An aspartate on a surface loop, met by the nanobody's CDR3, is the most distinctive residue of the site. The target is immunity protein 22 of a polymorphic toxin system from Pseudomonadota, or possibly one domain of it.

Target sequence: MKESQECWSTDEENFRYDCLDDLLDSNDDLEVGGVVYVGNAKHPKPEQLCDADDIIDRISDNAWDIGGEYAEDYPNVTREAHQELDDFIKSWIMKHCPPNFYQVFDVREHVLTEEDLKK

Starting nanobody: QVQLQESGGGLVQPGGSLRLSCAASGSIFGILNAGWYRQTPGNQRELVATIYANGITEYADSLKGRFTISRENAENTVYLQMNSLKPEDTAIYYCKYVIFFISSGWEEYWGQGTQVTVSS

All structures and binding changes are computed, with none measured in the laboratory. Numbering runs sequentially along each chain, not by an antibody scheme, and all mutations are in the binder.

## Trial 1

The mutations are I to T at position 56, E to G at position 58 and F to Y at position 101. In CDR2, I56 rests on target D87 and S91 while E58 grazes K95; in CDR3, F101 lies against target D18. Predicted binding worsens, so the starting design remains the running best. The variant cannot be placed reliably, leaving the cause unresolved.

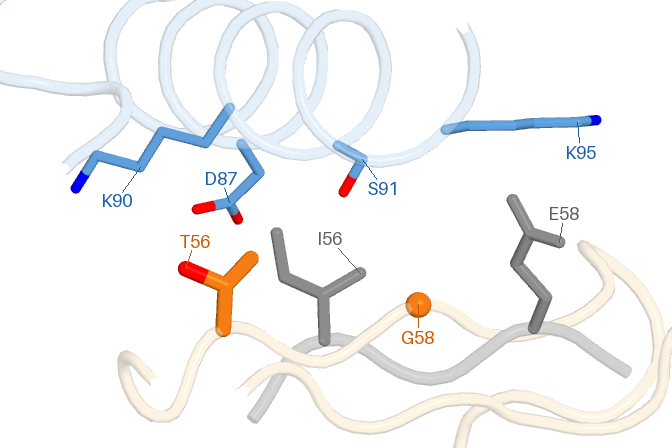
I56 to T and E58 to G near target D87, S91 and K95, with old side chains gray, new ones orange and target residues blue. In every panel, a dashed line is a polar contact in that particular model; the text follows the consensus of the predictions, so the two can differ.

## Trial 2

F to S at position 29 accompanies N to W at position 54. F29 in CDR1 lies against target K2, S4 and Q5, while N54 in CDR2 skims target K90 and M94. The binder's predicted hold tightens, and both mutations are kept. S29 hydrogen-bonds to target Q5, W54 rests on target K45 and P46, and binder F100 gains contact with Q5. The broad indole may supply packing that asparagine cannot, although this trial does not separate the mutations.

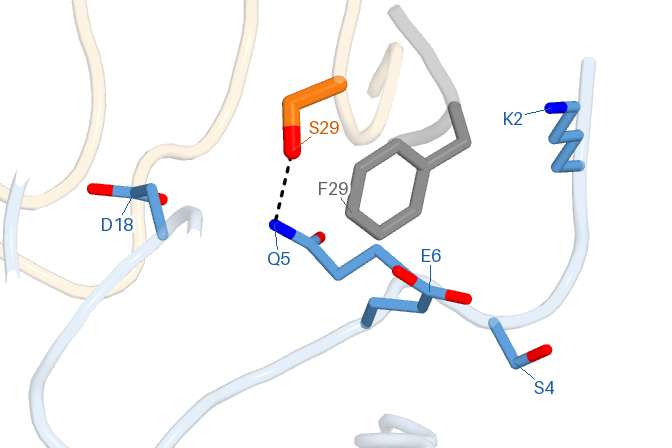
F29 to S beside target K2, S4 and Q5.

## Trial 3

This trial combines Y to F at position 52, I to W at position 56 and I to S at position 102. Y52 contacts target M94, and I56 grazes S91. I102 in CDR3 nestles among target Q5, C7, R16, Y17, D18 and Y102, with a backbone hydrogen bond to D18. The complex is predicted to form far less readily, and the variant is dropped. No dependable structure emerges, but small, polar serine plausibly leaves the isoleucine's niche unfilled.

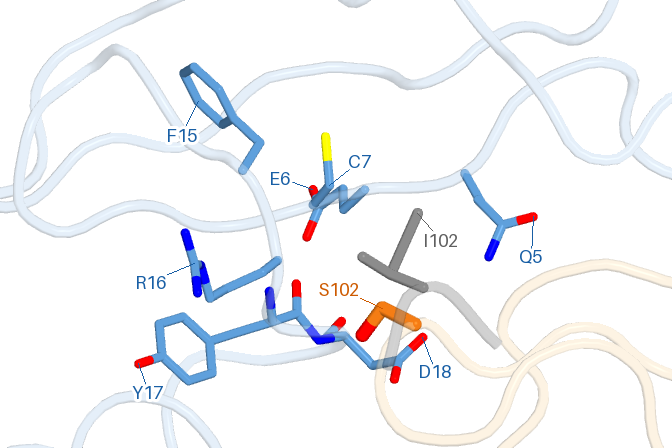
I102 to S, overlaid on the earlier pose, among target Q5, C7, R16, Y17 and D18.

## Trial 4

S to K at position 29 replaces a residue hydrogen-bonded to target Q5. The modelled binder holds about as firmly, and the running best stands. Lysine only brushes target Q5, D18 and C19, and binder F100 loses its packing against Q5, suggesting that neither lost interaction contributes much.

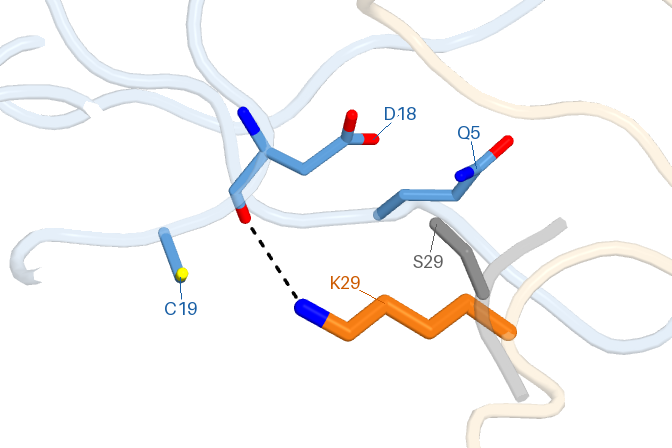
S29 to K near target Q5, D18 and C19.

## Trial 5

The mutations are E to D at position 58, V to E at position 98 and I to V at position 99. E58 now forms a salt bridge with target K95, whereas V98 and I99 in CDR3 make no lasting target contact. Predicted binding improves greatly, and all three are kept.

D58 retains the bridge, and E98 and V99 still lack steady contacts. Binder S29 and I31 gain backbone hydrogen bonds to target K2 and Q5, respectively. I31 trades target M1 for H43, while L32 leaves target M94 and F100 stops packing against Q5. An indirect adjustment of the loops seems likely, with no single mutation identifiable as the cause.

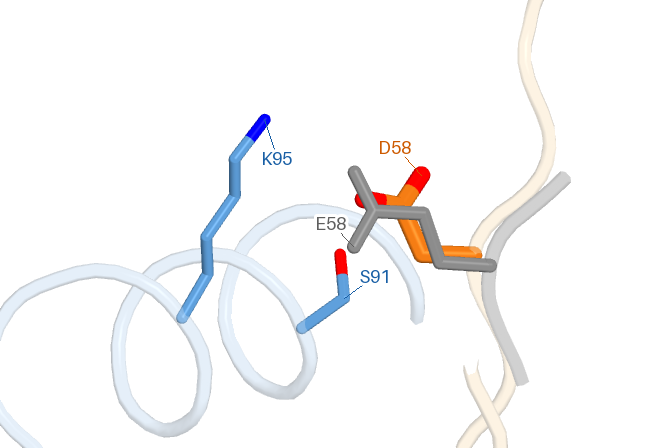
E58 to D near target S91 and K95.

## Trial 6

A to R at position 53 enlarges a CDR2 residue that just reaches target M94. The predicted hold is essentially unchanged, so alanine stays. Arginine hydrogen-bonds to target H43 and the E3 backbone. It also lies against H43 while binder I31 loses that contact, so gain and loss may cancel.

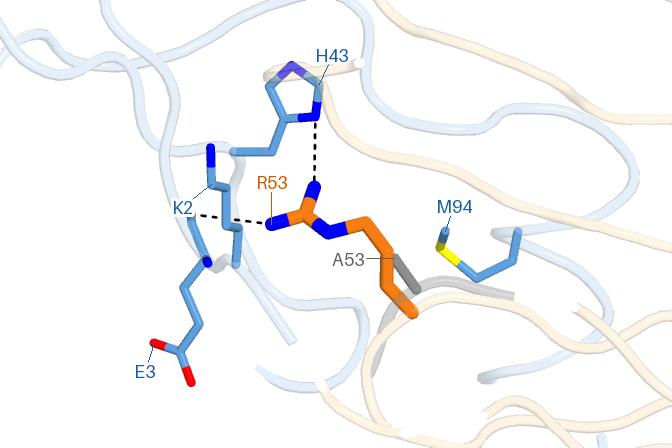
A53 to R near target E3, H43 and M94.

## Trial 7

W to N at position 54 removes a ring that now spans target E3, H43, P44, K45, P46 and M94. The complex is expected to form less readily, and tryptophan is retained. Asparagine only skims target E3, P46 and M94, and binder I56 loses P46. This isolated reversal suggests that the proline-containing patch suits a broad, largely nonpolar side chain.

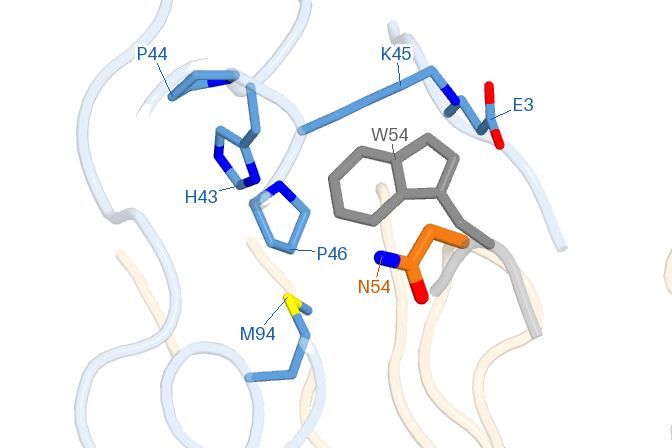
W54 to N against target E3, H43 through P46, and M94.

## Trial 8

L to Y at position 32 alters a CDR1 residue resting on target M1. The modelled binder holds more firmly, and this variant becomes the running best. Y32 keeps the contact and binder I31 regains M1, although the backbone hydrogen bonds from S29 and I31 disappear. The aromatic ring may offer the flexible methionine a better packing surface.

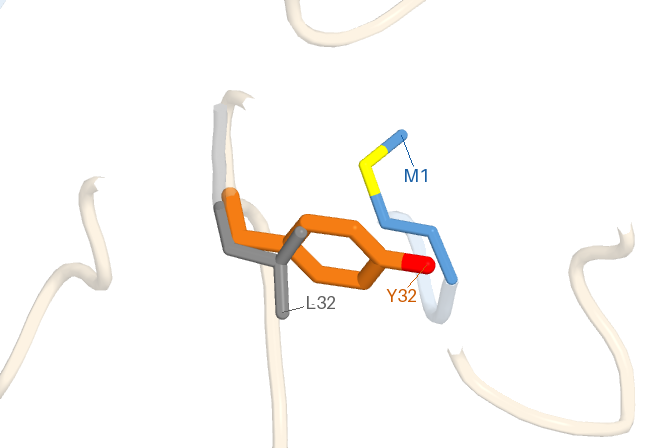
L32 to Y beside target M1.

## Trial 9

This trial combines S to Y at position 29, G to L at position 30 and F to D at position 100. S29 and G30 graze the target's N-terminal segment. F100 lies against target H43, N100 and Y102, with a backbone hydrogen bond to Q5. Predicted binding worsens sharply, and nothing is kept.

Y29 contacts target Q5, L30 contacts M1 and H43, and binder I31 and Y32 lose M1. D100 touches and hydrogen-bonds to target H43 but gives up the ring's other partners. Exchanging aromatic surface for a small charged group may be costly, though the CDR1 mutations could contribute.

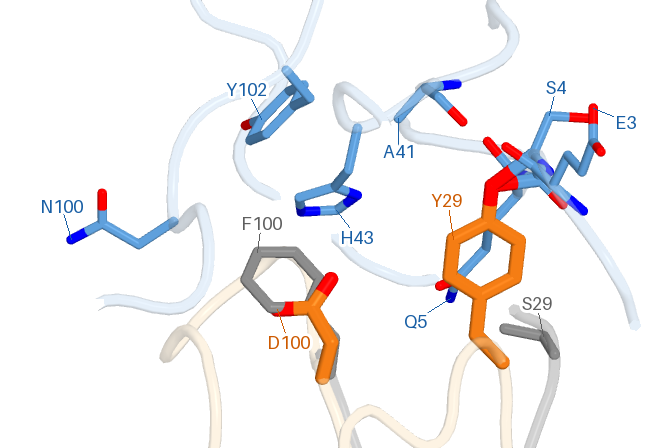
F100 to D and S29 to Y near target Q5, H43, N100 and Y102.

## Trial 10

CDR3 receives F to L at position 100, I to Y at position 102 and W to S at position 106. F100 and I102 both adjoin target Y102, while W106 rests on target P98 and N100 and hydrogen-bonds to the P99 backbone. The predicted hold loosens greatly, and the running best stands. The variant's placement is uncertain, so crowding at position 102 and lost aromatic packing remain conjectures.

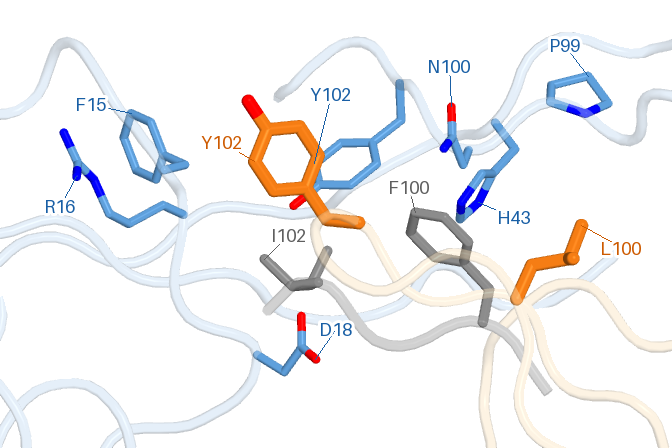
I102 to Y and F100 to L near target R16, D18, H43 and Y102.

## Trial 11

The mutations are Y to L at position 52, I to M at position 102 and W to Y at position 106. Y52 contacts target S91, M94 and K95, I102 fills its niche by D18, and W106 rests on P98 and N100. The complex is predicted to form less readily, and the variant is dropped.

M102 and Y106 preserve their predecessors' contacts, but L52 misses target S91. Binder I56 loses target P46 and F100 its bond to Q5, although D58 regains the K95 salt bridge. Similar chemistry seems to preserve the arrangement while fitting less closely.

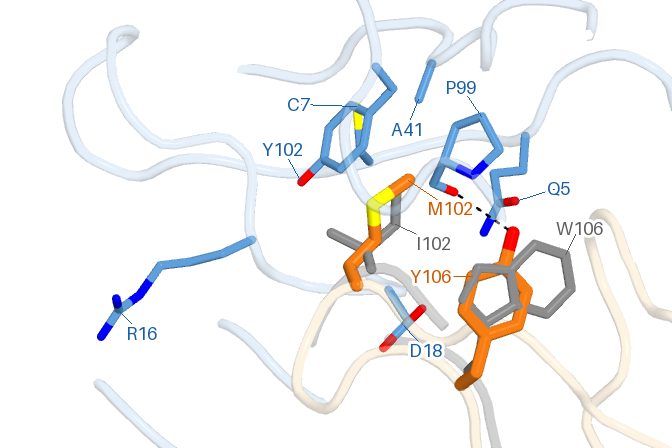
I102 to M and W106 to Y near target C7, D18, P99 and Y102.

## Trial 12

S to L at position 29 replaces a residue in light contact with target K2, S4 and Q5. The modelled binder holds about as firmly, so serine stays. Leucine merely brushes those residues and D18, probably burying too little surface to matter.

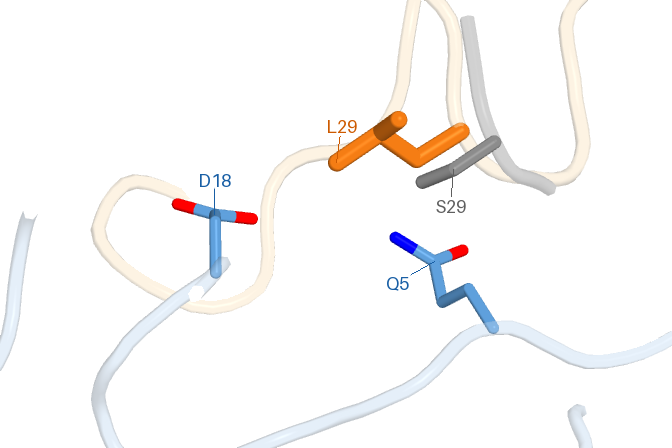
S29 to L near target Q5 and D18.

## Trial 13

Starting residues return through S to F at position 29, W to N at position 54 and D to E at position 58. S29 grazes the target's N-terminal segment, W54 covers the patch around P46, and D58 just reaches K95. Predicted binding worsens, and none is kept.

F29 contacts target Q5, D18 and C19, and E58 forms a salt bridge with K95, but N54 makes only glancing contacts. Binder I31 and Y32 also lose target M1, and Y52 loses S91. Given trial 7, removing the indole is the likeliest cause.

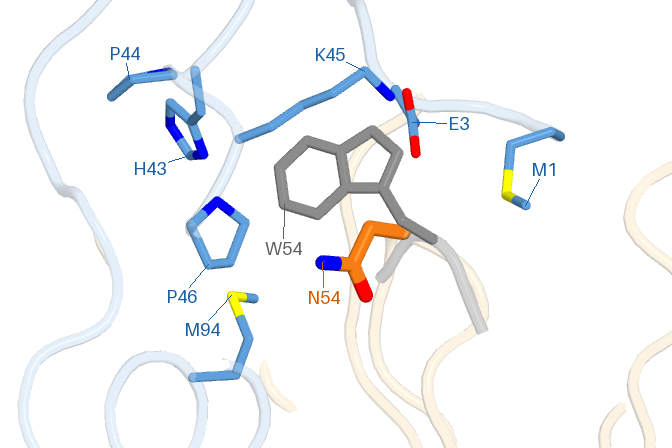
W54 to N near target M1, E3, P46 and M94.

## Trial 14

S to F at position 29 alone replaces the serine skimming target K2, S4 and Q5. The predicted hold is about the same, and the running best stands. Phenylalanine lies against target D18 and C19 without evident benefit, which suggests that W54 supplies the gain in trial 2.

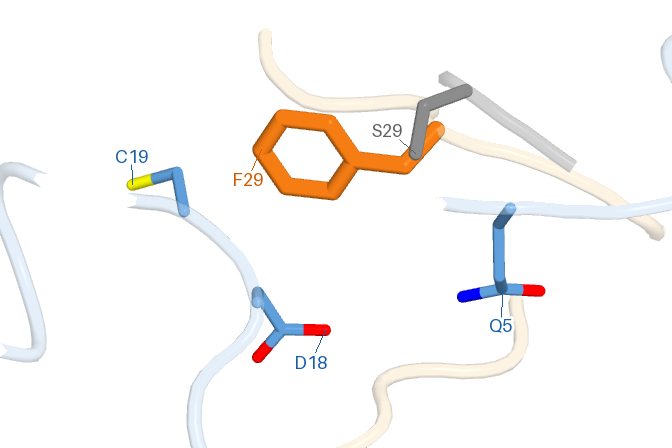
S29 to F near target Q5, D18 and C19.

## Trial 15

G to E at position 30 accompanies F to S at position 100. G30 grazes target M1, K2, S4 and Q5, while the F100 ring meets H43, N100 and Y102. The complex is expected to form far less readily, and both mutations are dropped.

E30 forms a salt bridge with target K2, and S100 hydrogen-bonds to Q5. However, the ring's packing vanishes, binder I31 and Y32 lose target M1, and W54 loses P44. The polar gains apparently cannot replace this packing, although losing the flexible glycine may also matter.

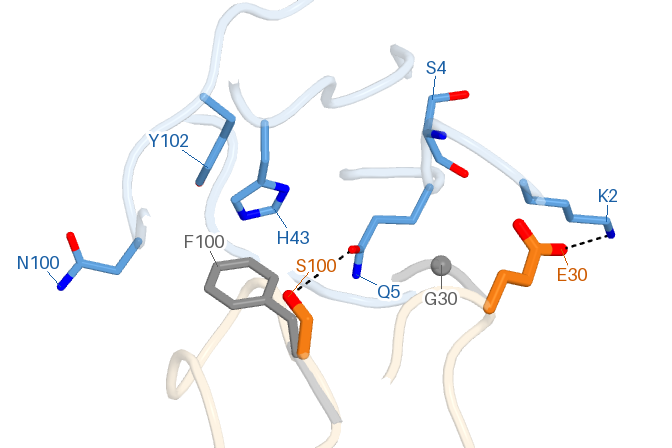
F100 to S and G30 to E near target K2, Q5, H43 and Y102.

## Trial 16

The mutations are F to D at position 100, I to T at position 102 and S to R at position 103. F100 and I102 pack around target Y102, and S103 hydrogen-bonds to target D18 through backbone and side chain. The modelled binder holds far less firmly, and the variant is dropped. No reliable arrangement is found, but the loss of nonpolar CDR3 surface is a plausible reason.

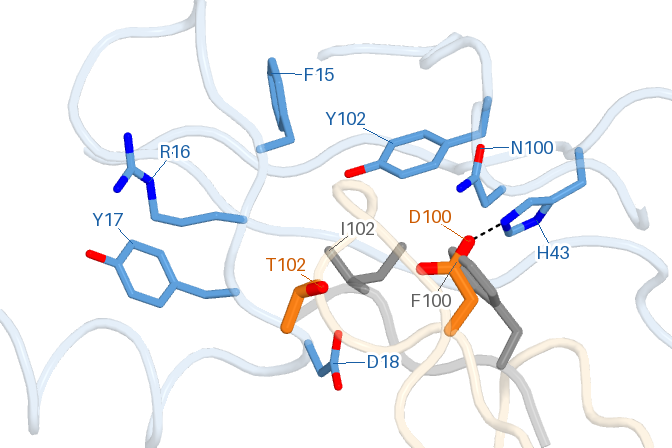
I102 to T and F100 to D near target Y17, D18, H43 and Y102.

## The resulting design

The best design overall comes from trial 8 and carries the new residues S29, Y32, W54, D58, E98 and V99. Its predicted binding is far better than the starting design's, with moderate confidence in the interface.

Final sequence: QVQLQESGGGLVQPGGSLRLSCAASGSISGIYNAGWYRQTPGNQRELVATIYAWGITDYADSLKGRFTISRENAENTVYLQMNSLKPEDTAIYYCKYEVFFISSGWEEYWGQGTQVTVSS

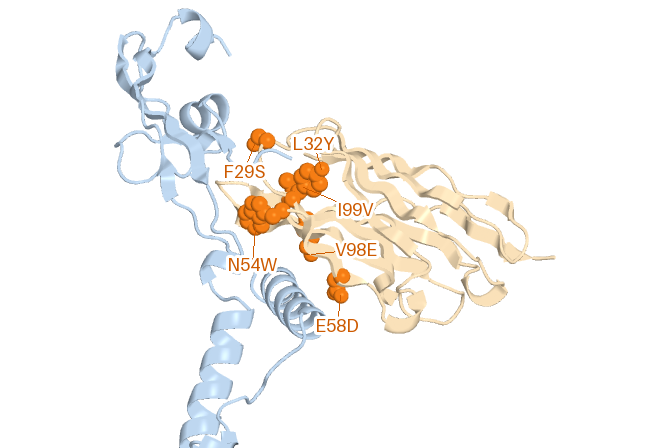
The final complex, with the target pale blue, the binder pale orange and side chains that differ from the start as orange spheres.

## What the predictions favor

The predictions favor a CDR3 with aromatic F100 against target H43, N100 and Y102, branched nonpolar I102 in the neighbouring niche, the S103 hydroxyl bonded to target D18, and W106 beside target P98. These residues change only in combinations, so their individual importance is inferred.

The clearest single preferences are tryptophan over asparagine at binder position 54, by target P44 and P46, and tyrosine over leucine at position 32, by target M1. D58, E98 and V99 are favored as a group, while position 29 tolerates varied side chains. The predictions argue against replacing the packing residues at binder positions 54, 100 and 102 with small polar or charged ones, even where new hydrogen bonds appear.